# Designing a nanobody against a DUF4314 protein

The target is a DUF4314 domain-containing protein from Ruminococcus flavefaciens.

Target sequence: MQFPNERQLQALRERYPVGTRIRLIRMADDIAPVPPGTTGTVAIIDDAGNIHMKWDNGRSLALIEGADEFEVISGG

Starting nanobody, numbered sequentially along the chain: EVQLQASGGGLVQAGGSLRLSCAASRSIAGFLAMGWYRQAPGKQRELVASILGDGRTRYPDSVKGRFAISRDNAENTVYLQMNSLKPEDTAVYYCNTLVDYTTEFWGQGTQVTVSS

Predicted structure:
Amino acid sequence: MQFPNERQLQALRERYPVGTRIRLIRMADDIAPVPPGTTGTVAIIDDAGNIHMKWDNGRSLALIEGADEFEVISGG
Amino acid sequence: EVQLQASGGGLVQAGGSLRLSCAASRSIAGFLAMGWYRQAPGKQRELVASILGDGRTRYPDSVKGRFAISRDNAENTVYLQMNSLKPEDTAVYYCNTLVDYTTEFWGQGTQVTVSS
Repeated sequence: MQFPNERQLQALRERYPVGTRIRLIRMADDIAPVPPGTTGTVAIIDDAGNIHMKWDNGRSLALIEGADEFEVISGG
Repeated sequence: EVQLQASGGGLVQAGGSLRLSCAASRSIAGFLAMGWYRQAPGKQRELVASILGDGRTRYPDSVKGRFAISRDNAENTVYLQMNSLKPEDTAVYYCNTLVDYTTEFWGQGTQVTVSS
């Protein structure tokens, strides 16, 4: 999986600032996925572009834009 | 407090291989992410490998196919396997960990020098 460049990383952080509410549609992790439909809050986006989540069910599994499917919940 | 000890650097000819180790002072099983960065003189520090708690890994194009990050939770250690080394890989290599959403720890650097 390729890292975002500096501009893409800044755009990612602007698109999903800390506190953004997210609903998971599909996660590619086969071993212990977060269930589809789970909601959570963006906690931090790291230098590799991983979107670290505080999921409402207590999980912390990160999202990767372009690999995992998710949607922003407006008014969150 | 987490202390990280990076080791395994050295002098190697172009085309050669090195394996870096980053030993943590406590369990790494719950850390959000771990990574390897490098910094050459006069250049900005750059991330060269990342591994998530679920095992997913990411690399920049400059090292893709040549570098592999892995971890051994039983030994509390993260590794960077570096193959097909080039002179431009010459740098001080640092490991780091994202323990939680706000807490990062960094190891001391280990020098990698690739001769032409």

Every structure and outcome here comes from computation, with nothing measured in an assay.

## 1. L98Q

The binder's Leu98, in CDR3, rests against the target's His52. What happens with a polar glutamine there?

Predicted affinity is essentially unchanged, so the starting design remains the template. Gln98 only grazes the target's Ile44 and Asp46, and the binder's Tyr37 loses its hydrogen bond to target Asp47. Neither original contact seems essential here.

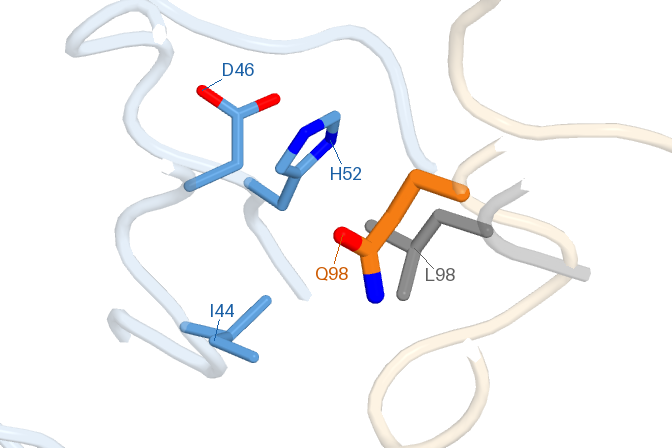
L98Q near target Ile44, Asp46 and His52, with the old side chain gray, the new one orange and target residues blue. Here and below, any dashes link polar atoms that lie close in one sampled model; the discussion ignores those that don't recur across predictions.

## 2. S50V/L52K/V99P

In the binder's CDR2, Ser50 touches target Phe3, and Leu52 lies against target Asn50 and Ala62. Val99 in CDR3 has no stable contact. How do three substitutions fare together?

Predicted affinity falls sharply. The nanobody cannot be placed reliably, so no contacts point to a cause.

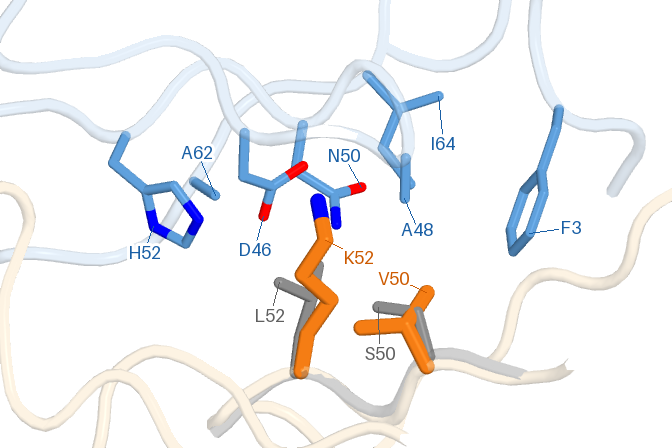
L52K and S50V, laid onto the template's pose, near target Phe3, Asn50 and Ala62.

## 3. S50V/D54G/Y101F

Besides Ser50, this design changes the binder's Asp54, which touches target Leu61 and sits near the like-charged Asp29. It also changes Tyr101, which covers target Ala43, Ile44, His52, Met53 and Lys54 and hydrogen-bonds to the Met53 backbone. Does a less polar set help?

The combination is predicted to improve binding and becomes the template. Val50 still meets target Phe3, Gly54 only brushes the surface, and Phe101 gives up the hydrogen bond but keeps its packing and adds target Ser60. The binder's Tyr37 lets go of target Asp47, and its Arg58 and Tyr59 leave target Met1. Less charge repulsion and better hydrophobic packing are plausible reasons, though their shares cannot be separated.

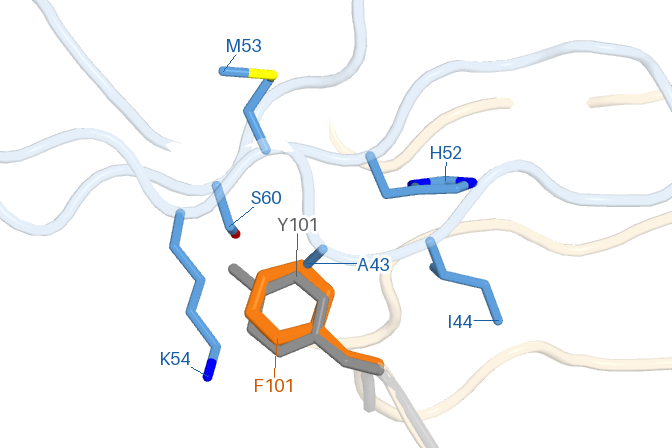
Y101F against target Ala43, Ile44, His52, Met53, Lys54 and Ser60.

## 4. L52K

Can lysine alone replace the binder's Leu52 against target Asn50 and Ala62?

Predicted affinity drops steeply, and no dependable pose emerges. The site probably suits a compact hydrophobic side chain, since tucking a charged amine against it means shedding water.

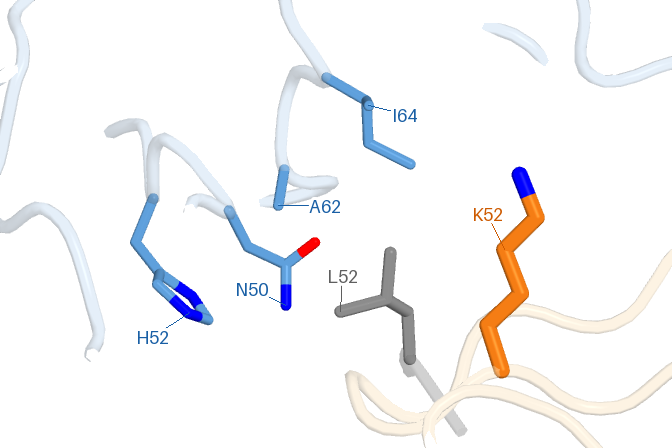
L52K near target Asn50, His52, Ala62 and Ile64.

## 5. L52K/T102S

The binder's Thr102, in CDR3, has no lasting target contact. What if it becomes serine while Leu52 becomes lysine?

The pair is predicted to impair binding severely. The placement is again uncertain, and the serine offers no evident rescue.

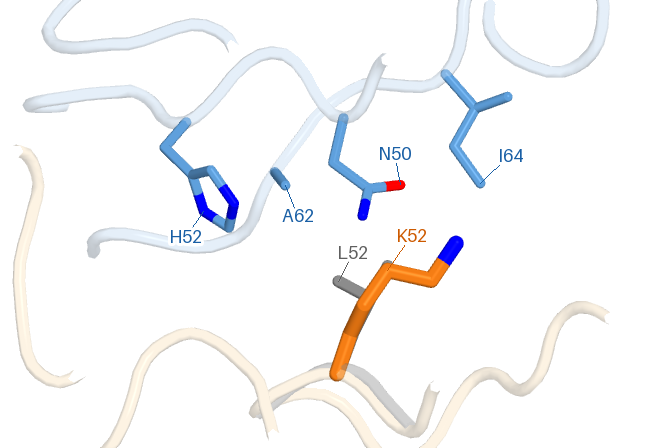
L52K, laid onto the template's pose, near target Asn50, Ala62 and Ile64.

## 6. L52K/Y59E

The binder's Tyr59, in CDR2, just skims target Phe3. How does glutamate there combine with lysine at 52?

Predicted affinity falls a long way. This time Lys52 forms a salt bridge with target Asp29, hydrogen-bonds to the Ala62 backbone and touches Ile64, while Glu59 grazes target Met1 and Phe3. The new polar contacts apparently do not repay the loss of leucine.

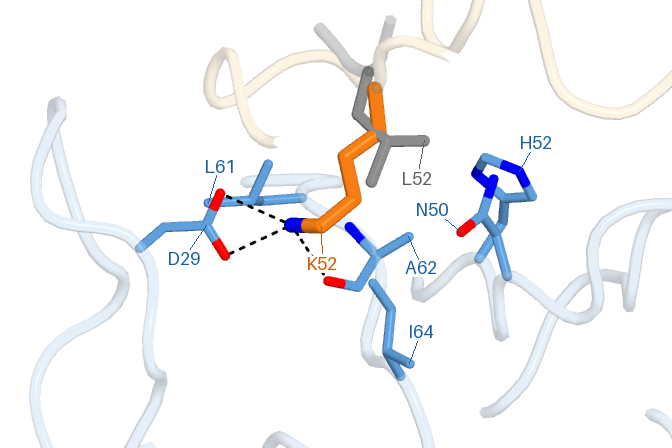
L52K among target Asp29, Asn50, Ala62 and Ile64.

## 7. L52K/Y59E/T102S

What happens when binder Leu52 changes together with both peripheral residues, Tyr59 and Thr102?

This design is also predicted to impair binding greatly. It has no trustworthy pose, and the lysine remains the likeliest cause.

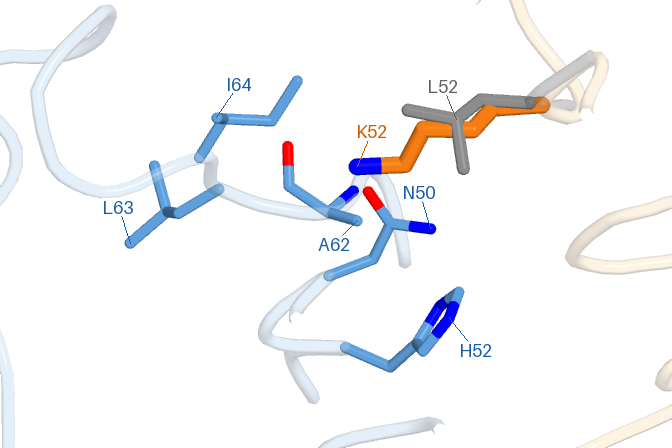
L52K, laid onto the template's pose, beside target Asn50, Ala62, Leu63 and Ile64.

## 8. L52K/T102S/E104S

Like Thr102, the binder's Glu104 in CDR3 has no regular target partner. Do serines at both alter the response to L52K?

Predicted affinity falls, though less drastically, and the template stays. Lys52 pairs with target Asp29, bonds to the Ala62 backbone and lies against Asn50, Ala62 and Ile64. Binder Val50 gains target Ala48, and binder Arg56 gains Asp29. Comparison with design 5 suggests that E104S softens the loss, although neither serine engages the target.

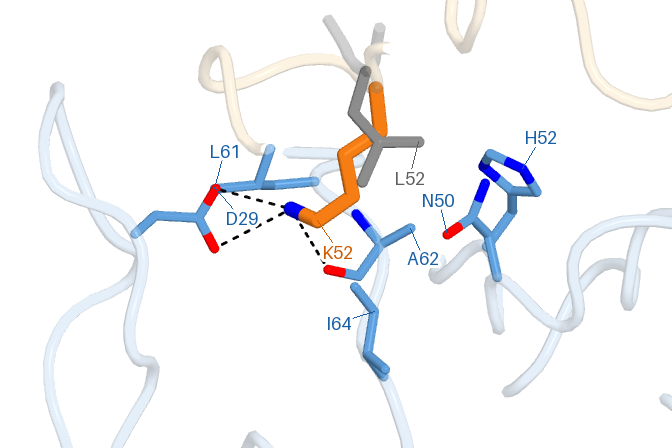
L52K with target Asp29, Asn50, Ala62 and Ile64.

## 9. Y59E

What does glutamate do by itself in place of binder Tyr59, at the fringe of target Phe3?

Predicted affinity rises, and this design becomes the template. Glu59 itself hardly meets the target, but its neighbors shift. The binder's Arg58 regains target Met1, and its Asp61 trades contact with target Gln2 for hydrogen bonds to the Met1 backbone. The benefit may come indirectly, through a better hold on the target's N-terminus.

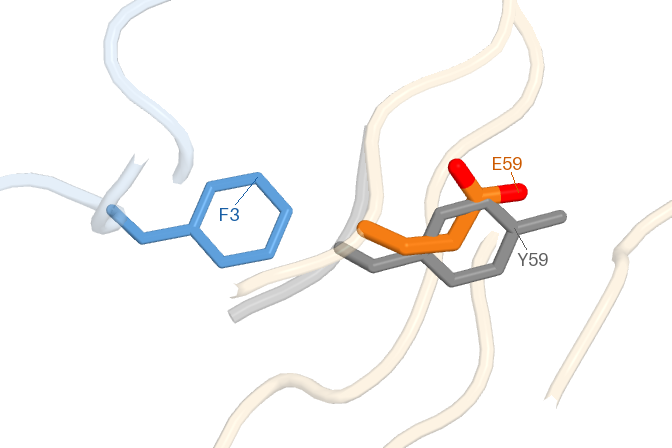
Y59E beside target Phe3.

## 10. G54Y/R56H

The binder's Gly54 lightly touches target Asp29, Ile31 and Leu61. Its Arg56 hydrogen-bonds to the target's Ala62 backbone, lies on Ile64 and forms a salt bridge with Asp68. How do two aromatic rings fare in this loop?

They are predicted to impair binding badly. Tyr54 reaches target Leu61 and the Ala62 backbone, but His56 only skims Asp29 and Ile64. Binder Leu32 loses target His52, and binder Leu52 loses Ala62. Histidine, shorter and mostly neutral, probably cannot do arginine's work, and the tyrosine may also displace the loop.

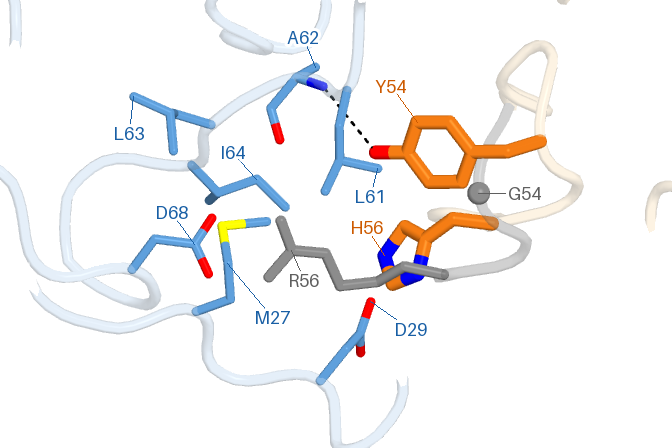
R56H and G54Y near target Asp29, Leu61, Ala62, Ile64 and Asp68.

## 11. L52R/R56K/E59R

This design replaces three binder residues: Leu52 on target Asn50 and Ala62, Arg56 with its bridge to target Asp68, and the peripheral Glu59. Does a more positive CDR2 suit the nearby aspartates?

Predicted affinity plunges, and the complex has no reliable arrangement. A charge at 52 is again suspect, but the other substitutions may contribute.

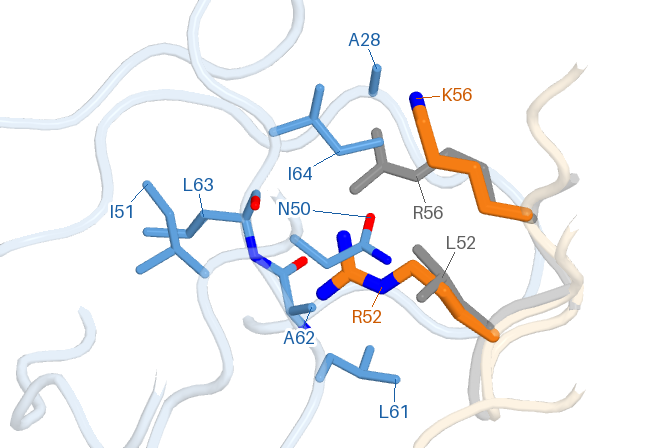
R56K and L52R, laid onto the template's pose, near target Asn50, Leu61, Ala62 and Ile64.

## 12. L32S/L52H/R58V

The binder's Leu32, in CDR1, touches target His52. Its Arg58 spans target Met1, Phe3 and Ile64 and hydrogen-bonds to Asn50 and the Ala48 backbone. Can both be shortened while Leu52 becomes histidine?

A large fall in predicted affinity follows, with no credible pose. Valine cannot supply arginine's side-chain hydrogen bonds, but with three contact residues changed, none can be singled out.

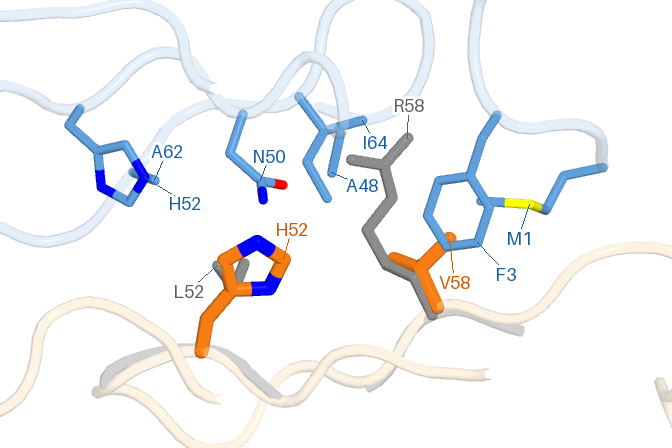
R58V and L52H, laid onto the template's pose, near target Met1, Phe3, Ala48, Asn50 and Ala62.

## 13. F101W

The binder's Phe101 covers target Ala43, Ile44, His52, Met53 and Lys54. What does a larger ring do there?

Tryptophan is predicted to impair binding. It keeps only target Ala43 and Lys54, which suggests that its double ring is too bulky to settle into this patch.

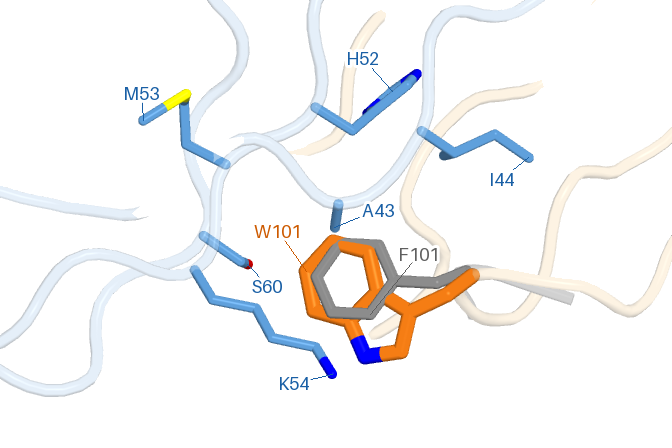
F101W near target Ala43, Ile44, His52, Met53 and Lys54.

## 14. L32S/R58L/F101M

Binder Leu32 and Phe101 both touch target His52, while Arg58 links the target's N-terminus to Asn50. Can serine, leucine and methionine take over at 32, 58 and 101?

Predicted affinity falls heavily, leaving the pose unresolved. Giving up a flat ring, a hydrophobic contact and arginine's hydrogen bonds at once is probably too much.

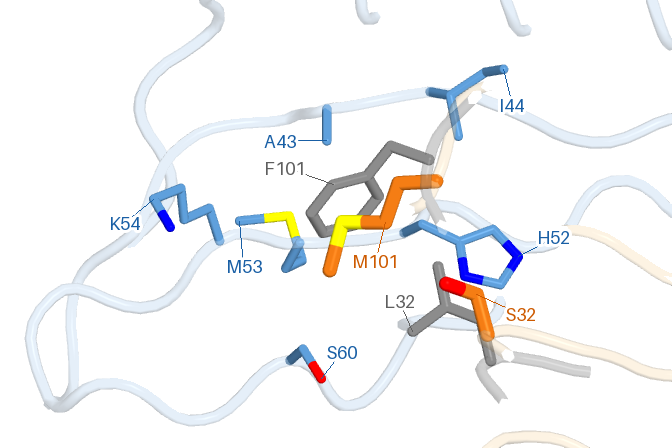
F101M and L32S near target Ala43, His52, Met53 and Lys54.

## 15. L98V

Binder Leu98 still rests on target His52. Is a smaller hydrophobic residue enough?

Predicted affinity falls, as Val98 touches target Asp46 instead. Glutamine also left His52 without a penalty, on an earlier template, so that loss is an incomplete explanation. Valine's branching next to the backbone may fit poorly.

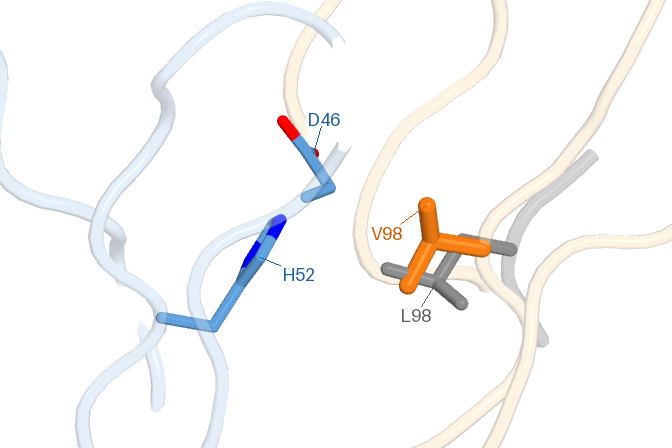
L98V near target Asp46 and His52.

## 16. V99P/E104S

Neither Val99 nor Glu104 in the binder's CDR3 holds a steady target contact. Can changing them matter?

The pair is predicted to improve binding and becomes the new template. Neither new residue engages the target, and binder Phe101 even loses target Ile44, so contacts do not explain the gain. Proline may stiffen the loop, and removing a glutamate may ease repulsion from the target's acidic residues.

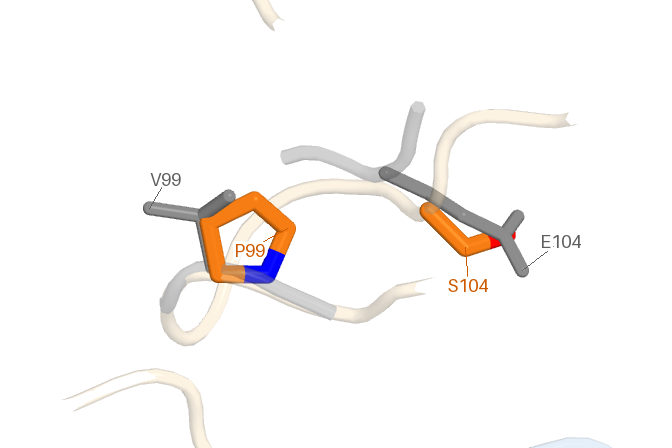
E104S and V99P, with no target residue close enough to be drawn.

## 17. R56K/L98I/F101Y

Binder Arg56 holds target Ala62, Ile64 and Asp68, Leu98 meets target His52, and Phe101 covers the patch from Ala43 to Lys54. Are close chemical relatives interchangeable with them?

Together they are predicted to impair binding, so the template stays. Lys56 keeps the bridge to target Asp68 and touches Asp29, but loses Ala62 and Ile64. Ile98, branched like valine, moves to target Asp46. Tyr101 regains target Ile44 and the bond to the Met53 backbone. The losses at 56 and 98 may outweigh these gains, though no substitution is isolated.

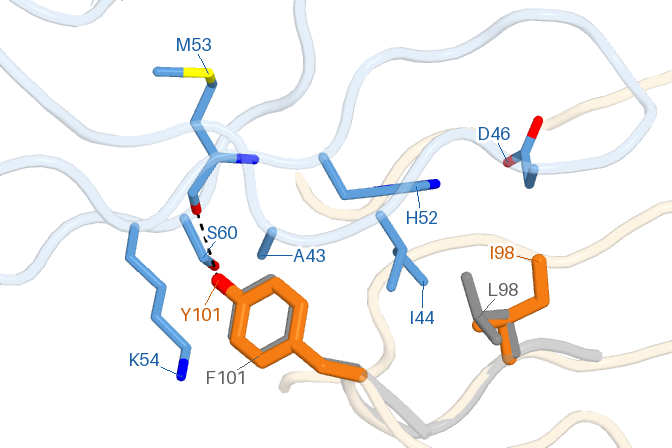
F101Y and L98I near target Ile44, Asp46, His52 and Met53.

## What this target asks of a binder

The best is design 16, which carries S50V/D54G/Y59E/V99P/Y101F/E104S. Its predicted affinity is far above that of the start, and its modelled interface is confident.

Final sequence: EVQLQASGGGLVQAGGSLRLSCAASRSIAGFLAMGWYRQAPGKQRELVAVILGGGRTREPDSVKGRFAISRDNAENTVYLQMNSLKPEDTAVYYCNTLPDFTTSFWGQGTQVTVSS

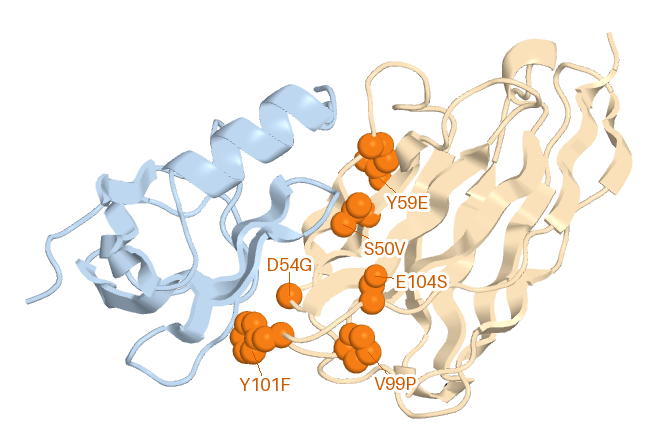
The final complex, with the target pale blue, the binder pale orange and side chains that differ from the start as orange spheres.

The predictions favor hydrophobic contacts in three places. Binder Leu47, Val50 and Pro60 gather around target Phe3, and binder Leu52 sits on target Asn50 and Ala62. Binder Leu32, Leu98 and Phe101 surround target His52, with a single aromatic ring preferred at 101.

They also favor keeping the binder's two arginines, although these were only replaced in combinations. Arg56 reaches target Asp68 and the Ala62 backbone, and Arg58 reaches target Asn50 and the Ala48 backbone. Glutamate at binder position 59 appears to help Asp61 hold target Met1. Gly54, Pro99 and Ser104 are favored as parts of combined changes.

Above all, the predictions argue against lysine at binder position 52, even when it finds a salt bridge, and designs with arginine or histidine there fare poorly too. They also disfavor tryptophan at 101, valine and possibly isoleucine at 98, and the paired aromatic substitutions at 54 and 56.